The target is a protein from Maricaulis belonging to the family of sensors of blue light using FAD (BLUF).

Target sequence: MLLCQFAFYSRRTWTAADKAEDERYLRDILDAGLRNNPAHGLTGVLLVDGPHFVQVLEGRRSPLYRTLKRIENNPHHGDLVLTGYSEVSERMFGDWSVFVRTPPDGLAGTPWIPNPQLATHGQLVDIARRVSTLTTGVTQILPSEPARREG

Starting binder: MSKFEKKFKKALKKAENSGVDDNELYFAGTGKQLLEVLDVLKKNKSPVAKKLYSRLINQLKGI

A model of the two together, with the target as the first chain:
């Protein structure tokens, strides 16, 4: 029926001193989000870029609101800002995907999301759409294979 | 083991042989694929796997 799209950003505010605790927490959050979004008919994208998280979610209004409230109540990040929502005629994303920048140690790359608090709703959605067109698959987190001539 | 996990393990072995030199690496995939990648990297003792695991974990803290 009614298909909605939400965009929001937040920033990481919690760090555990114990590395094992960090990993367990991270896995718990990923498991909860990654299992629940598809199960409730939600599609979209999560962008992770330095201290910033940006998410665009699509689906029916009620599951979307419940998911936003769950994210907002998470004590391990804060400053969550819903930039807005729109009613849409079709999904922009085919599933729920995650994009994580992994710059080298000590080097800063070009951020996908330089300053989310200055972005309009439309700008955040556009950033998510552009990043979501990045190549998916196993080669994105590994070095490129040597160039090959097309036969 | 999923088809994606098998492909990732194969690609990781190739990277271990040739080294990692890309400053603009990123993860892109489904949430299930992300969990599979983290599991594979955590269990692999190679320098490449340890480097990629550390980068991913550092970026994902506090989500």
């Amino acid at each position: 029926m009614l298909l909605c799209q939400f965009a929001f950003y937040s920033r990481r505010t919690w760090t555990a001193a114990d590395k094992a605790e960090d990993e367990r927490y991270l896995r718990d959050i990923l498991d909860a989000g990654l299992r629940n979004n598809p199960a409730h008919g939600l599609t979209g994208v999560l962008l992770v870029d330095g201290p910033h998280f940006v998410q665009v979610l699509e689906g029916r209004r009620s599951p979307l609101y419940r998911t936003l409230k769950r994210i907002e109540n998470n004590p391990h990040h804060g400053d969550l800002v819903l930039t807005g929502y729109s009613e849409v005629s079709e999904r922009m994303f085919g599933d729920w995907s995650v994009f994580v920048r992994t710059p080298p140690d000590g080097l800063a790359g070009t951020p996908w999301i330089p300053n989310p608090q200055l972005a309009t709703h439309g700008q955040l959605v556009d950033i998510a759409r552009r990043v979501s067109t990045l190549t998916t698959g196993v080669t994105q987190i590994l070095p490129s294979e040597p160039a090959r001539r097309e036969g | 083991m999923s088809k994606f996990e098998k492909k990732f393990k194969k690609a990781l072995k190739k990277a271990e042989n040739s080294g990692v030199d890309d400053n603009e690496l990123y993860f892109a995939g489904t949430g299930k694929q992300l969990l599979e990648v983290l599991d594979v990297l955590k269990k692999n003792k190679s320098p490449v796997a340890k480097k990629l695991y550390s980068r991913l974990i550092n970026q994902l803290k506090g989500i």

All the structures and changes in binding described here come from computation, with nothing measured at the bench.

The first candidate makes the swap Y26L in the binder's strand, where Tyr26 rests against the target's Trp112, Leu134 and Gln140 and pairs its backbone with Ile141. Following Y26L, the binder is predicted to bind more strongly, and this becomes the baseline. Leu26 packs against the target's Val100 and pairs with its backbone, while the binder's Leu25 now reaches Trp112. A smaller side chain may let the strand settle differently.

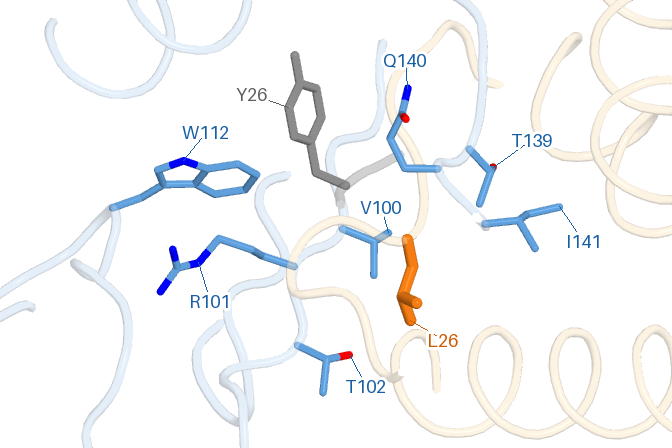
Y26L near the target's Val100, Trp112 and Gln140, with the old side chain in gray, the new one in orange and target residues in blue. Dashes in these pictures mark polar contacts in a single prediction; the text follows the consensus of the predictions, so the two can differ.

G62I alters the binder's tail, where the Gly62 backbone hydrogen-bonds to the target's Asn74. In terms of predicted binding, it is a big step backward from the baseline. No reliable binding arrangement emerges. Glycine can bend in ways that branched isoleucine cannot, and the tail may need that freedom.

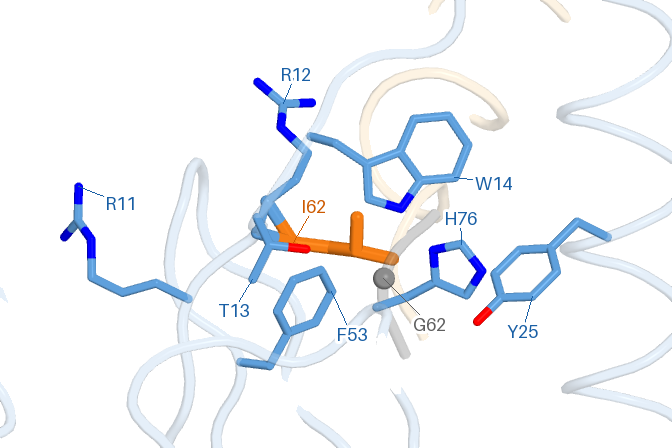
G62I with the target's Arg12, Trp14, Tyr25 and His76.

N23F and G29L come together in the binder's strand. Asn23 only grazes the target's Thr102 and Gln140, while Gly29 pairs its backbone with Val98. With these swaps, the modelled binder holds the target far less firmly, and its position is uncertain. Added bulk could disturb the strand pairing, though either swap might be responsible.

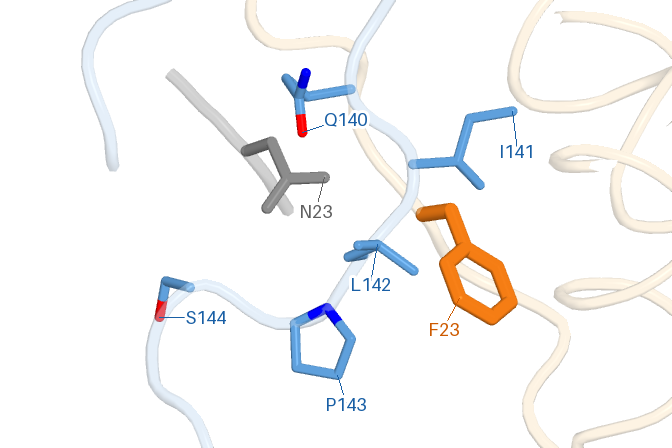
N23F, overlaid on the baseline's pose, with the target's Gln140, Ile141 and Pro143.

E24D shortens an acidic side chain in the same strand. The binder's Glu24 forms a salt bridge with the target's Arg101, pairs its backbone with Thr102 and touches Pro104. The computed result is much weaker binding, with no dependable placement on the target. Aspartate keeps the charge, but it may fall short of the arginine, and it is generally less comfortable in a strand.

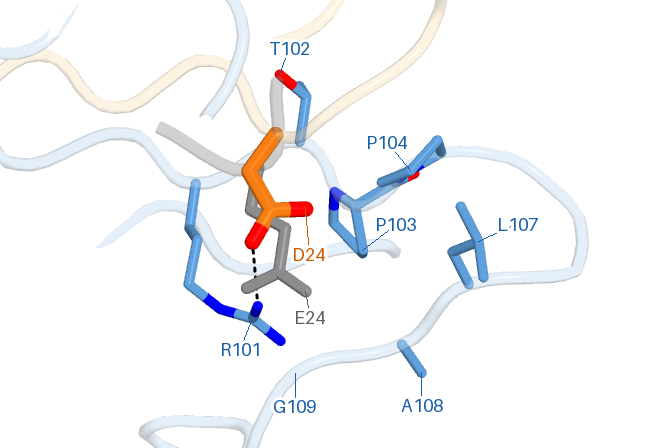
E24D with the target's Arg101, Thr102 and Pro104.

Q59F puts an aromatic ring in the binder's third helix, where Gln59 lies against the target's Val100 and hydrogen-bonds to Arg12 through a backbone contact. The swap is expected to weaken the complex greatly. The model offers no trustworthy new contacts, but the site may need glutamine's slim, neutral, polar side chain.

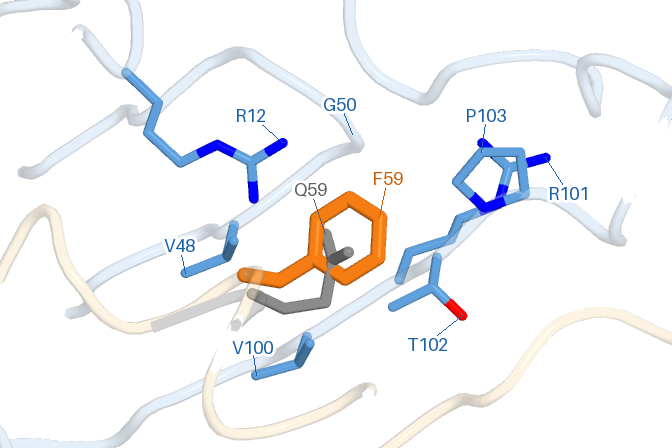
Q59F with the target's Arg12, Val48 and Val100.

G62L returns to the tail glycine, whose backbone bonds to the target's Asn74. Following this swap, predicted binding is far weaker and the binder finds no convincing position. Leucine branches farther from the backbone than isoleucine yet fares similarly, which suggests that the tail needs glycine's small size or flexibility.

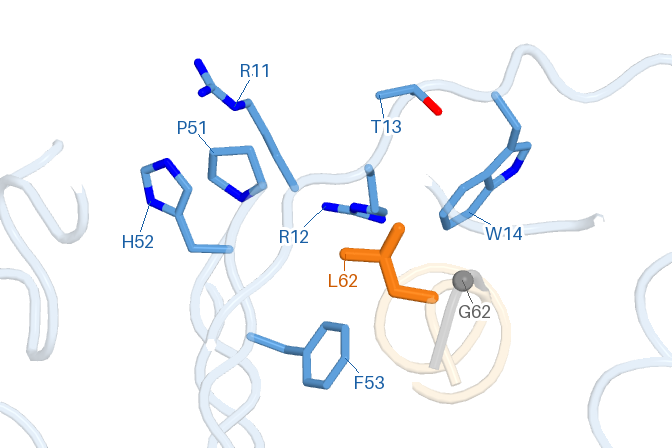
G62L with the target's Arg12, Trp14 and Phe53.

The next candidate combines L25R in the binder's strand with L38F in its second helix. Leu25 sits against the target's Trp112, and Leu38 just brushes Leu30. For predicted binding, the pair is a major setback, leaving the shape of the complex unresolved. A charge may be unwelcome at binder position 25, or the ring may crowd the helix; the effects cannot be separated.

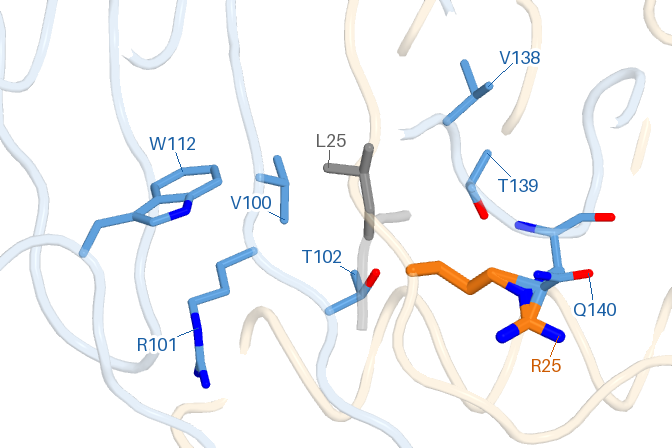
L25R with the target's Val100, Arg101 and Trp112.

L25D changes the binder's Leu25 alone, putting a short acid in place of the side chain that meets the target's Trp112. With it, the binder is predicted to grip far less firmly, and no clear docking emerges. Position 25 probably needs a hydrophobic side chain, since burying a charge is costly.

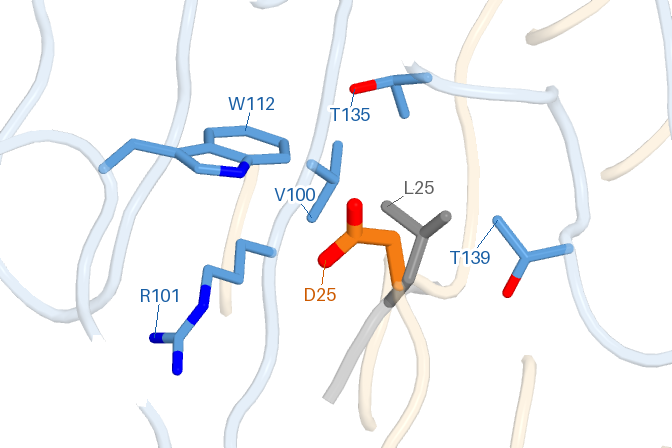
L25D with the target's Val100, Arg101 and Trp112.

L34Y enlarges a residue in the binder's second helix, where Leu34 packs against the target's Val98. The calculation gives much weaker binding and cannot place the binder with any assurance. Tyrosine's ring and hydroxyl are probably too much for a snug, nonpolar spot.

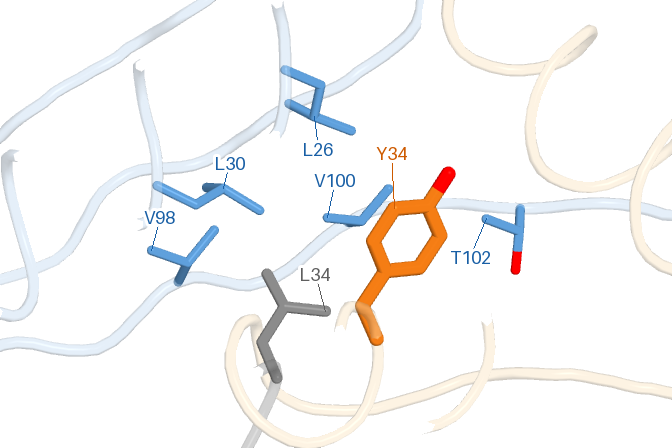
L34Y with the target's Leu26, Leu30 and Val98.

D21E and L25Q are tried together. The binder's Asp21, in a loop, skims the target's Pro143 and Ser144, while Leu25 in the strand contacts Trp112. The pair is expected to weaken the complex severely, and the resulting arrangement is unreliable. A polar glutamine at position 25 fits the explanation offered for L25D, although D21E may contribute too.

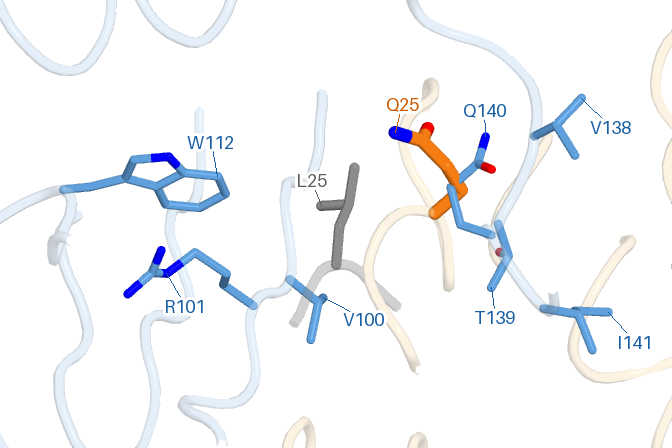
L25Q, overlaid on the baseline's pose, with the target's Val100, Trp112 and Gln140.

L34I replaces the binder's Leu34, which rests on the target's Val98, with its isomer. Following L34I, predicted binding is about as strong as before, so the baseline stays. Ile34 touches the target's Leu30 as well as Val98, and the binder shifts: its Leu25 trades Trp112 for backbone pairing with Thr102, and its Leu26 leaves Val100. Position 34 seems to accept a leucine-sized aliphatic group more readily than tyrosine.

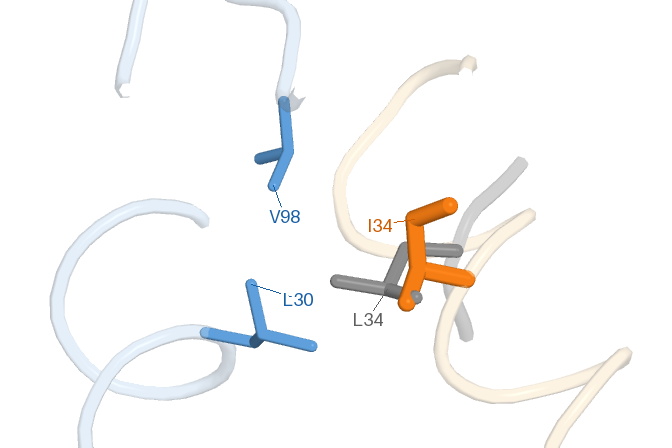
L34I with the target's Leu30 and Val98.

Y53I changes the binder's third helix, where Tyr53 both leans on the target's Glu23 and hydrogen-bonds to it. In terms of predicted binding, this falls far behind the baseline, with no credible docked structure. Isoleucine lacks tyrosine's reach and its hydroxyl, which likely matter beside an acidic partner.

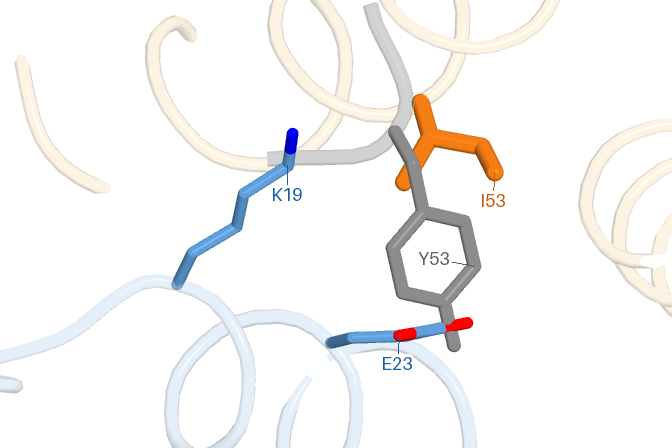
Y53I with the target's Lys19 and Glu23.

Q59R brings a positive charge to the binder's Gln59, which contacts the target's Arg12 and Val100. With Q59R, the modelled binder holds on far less firmly and has no well-defined position. Like phenylalanine, arginine is bulkier than glutamine, and it could also be repelled by the target's Arg12 and Arg101.

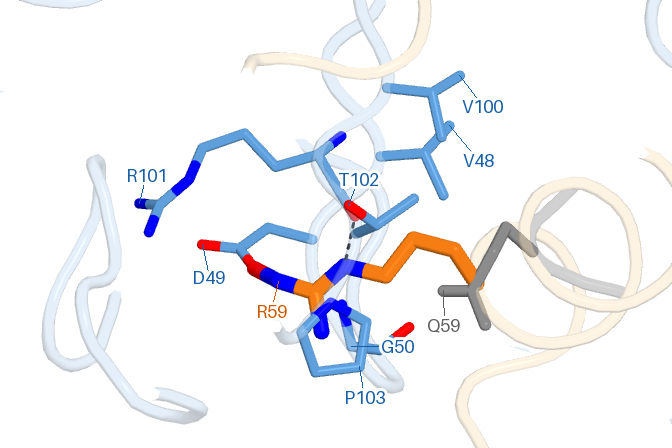
Q59R with the target's Val48, Val100 and Arg101.

T30N and N58D change separate parts of the binder. Thr30, at the end of the strand, touches the target's Asp95, while Asn58 in the third helix hardly reaches Arg12. Computed binding is much tighter, and both swaps enter the baseline. Asn30 hydrogen-bonds to the target's Asp95, and Asp58 makes a salt bridge with Lys19. The strand also rearranges: the binder's Asp22 pairs with the target's Ser144, while its Leu25 and Leu26 give up Trp112 and Val100, respectively. Both new side chains complement their partners, but neither can take the credit alone.

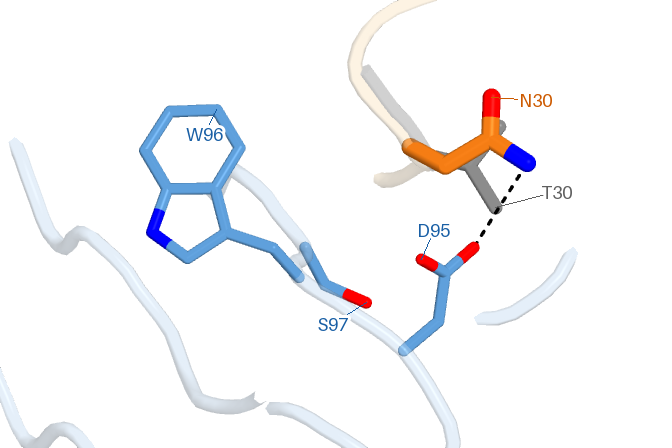
T30N with the target's Asp95, Trp96 and Ser97.

L26I revisits the binder's strand. In this baseline, Leu26 lies against the target's Phe99, Arg101 and Trp112 and pairs its backbone with Gln140. The swap is expected to strengthen the complex, and it is carried forward. Ile26 keeps those contacts apart from Trp112, and the binder's Asn23 picks up the target's Pro143. The contacts alone hardly explain the gain, but isoleucine's preference for strands may steady the pairing.

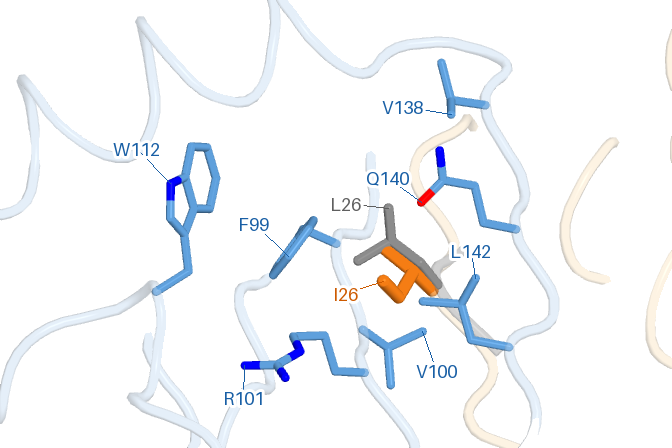
L26I with the target's Phe99, Arg101, Trp112 and Gln140.

Q59K replaces the binder's Gln59, which by now hydrogen-bonds to the target's Arg12 and the backbone of Arg101 while packing against Val100 and Thr102. Following Q59K, predicted binding is far weaker. Lys59 touches the target's Val48 and Thr102 but loses the hydrogen bonds. Glutamine's neutral amide can both donate and accept such bonds, a combination that lysine, arginine and phenylalanine all lack, which may explain why each fares poorly.

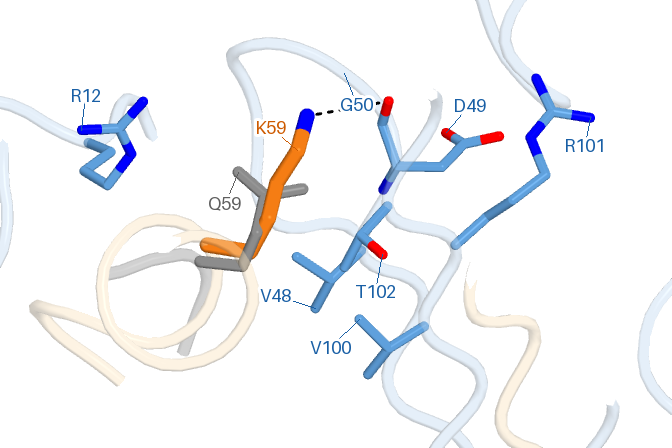
Q59K with the target's Arg12, Val48, Val100 and Thr102.

I63V trims the binder's C-terminal residue. Ile63 nestles among the target's Leu26, Ile29 and Leu46, with backbone hydrogen bonds to Tyr25 and Asn74. For predicted binding, this is a large step back. Val63 touches the target's Leu46 and Phe53 but loses Leu26, Ile29 and the hydrogen bonds. Valine appears too short to fill this hydrophobic pocket while keeping the tail anchored.

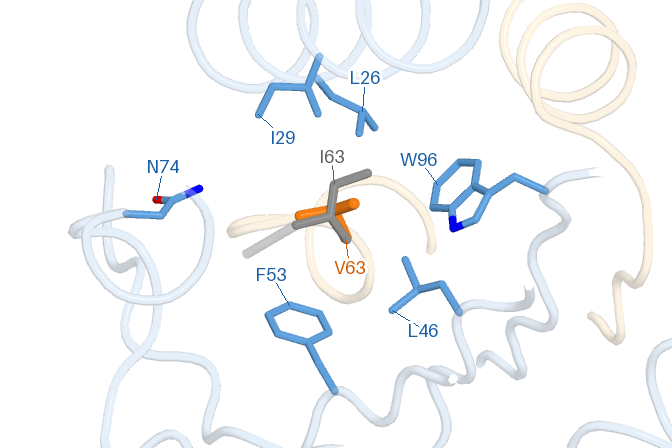
I63V with the target's Leu26, Ile29, Leu46 and Phe53.

V37A shrinks a residue in the binder's second helix that makes only glancing contact with the target's Thr139. With V37A, the binder is predicted to hold the target less firmly, so the baseline stands. Ala37 makes no consistent contact with the target. The binder's Phe27 also loses Thr139, and its Tyr53 loses a hydrogen bond to Arg27. Valine may help indirectly, by supporting the packing of other binder residues.

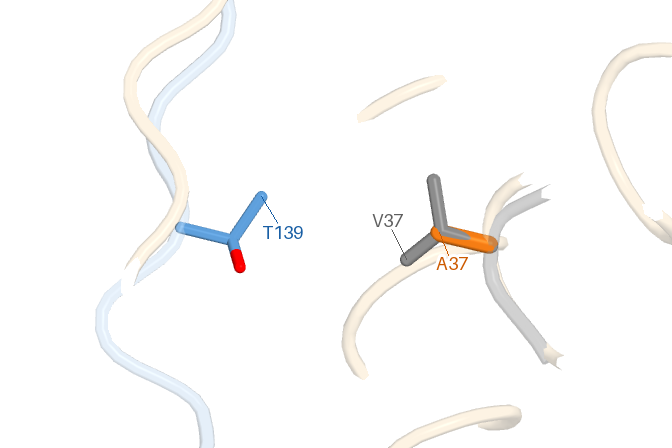
V37A with the target's Thr139.

The best design overall carries Y26I (reached through Y26L), T30N and N58D. It is predicted to bind far more strongly than the starting binder, with a confidently modelled interface.

Final binder: MSKFEKKFKKALKKAENSGVDDNELIFAGNGKQLLEVLDVLKKNKSPVAKKLYSRLIDQLKGI

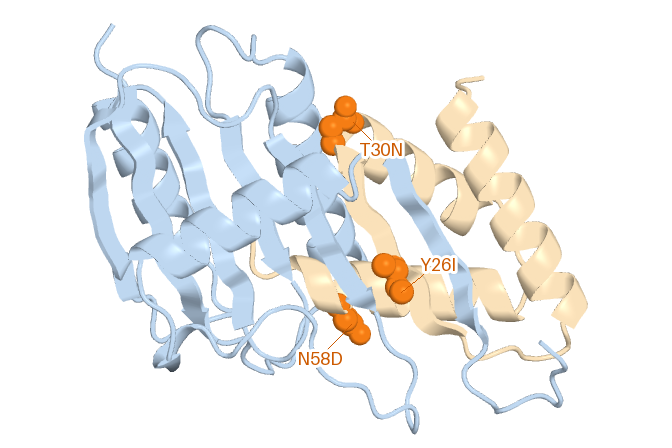
The whole final complex, with the target in pale blue, the binder in pale orange and side chains that differ from the start as orange spheres.

Against this target, the predictions favor a binder strand that pairs with the target's Val98 to Thr102 on one side and Gly137 to Ser144 on the other. Along that strand, they favor glutamate at binder position 24 to reach the target's Arg101, leucine at 25, and isoleucine over leucine or tyrosine at 26. The binder's Phe8 and Phe27 add hydrophobic packing here, though neither was varied.

Elsewhere on the binder, the predictions favor leucine or isoleucine at 34, valine over alanine at 37, and a tail in which Gly62 leads into Ile63, seated in the target's hydrophobic pocket. The preferred polar contacts are the binder's Tyr53 with the target's Glu23, and Gln59 with Arg12 and the Arg101 backbone. The binder's Asn30 and Asp58, facing the target's Asp95 and Lys19, are favored as a pair.

The predictions argue against charge at binder position 25, tyrosine at 34, isoleucine at 53, basic or aromatic residues at 59, and bulk at 62. They also discourage shortening Glu24 or Ile63, where the loss of a single carbon brings a large drop in computed binding.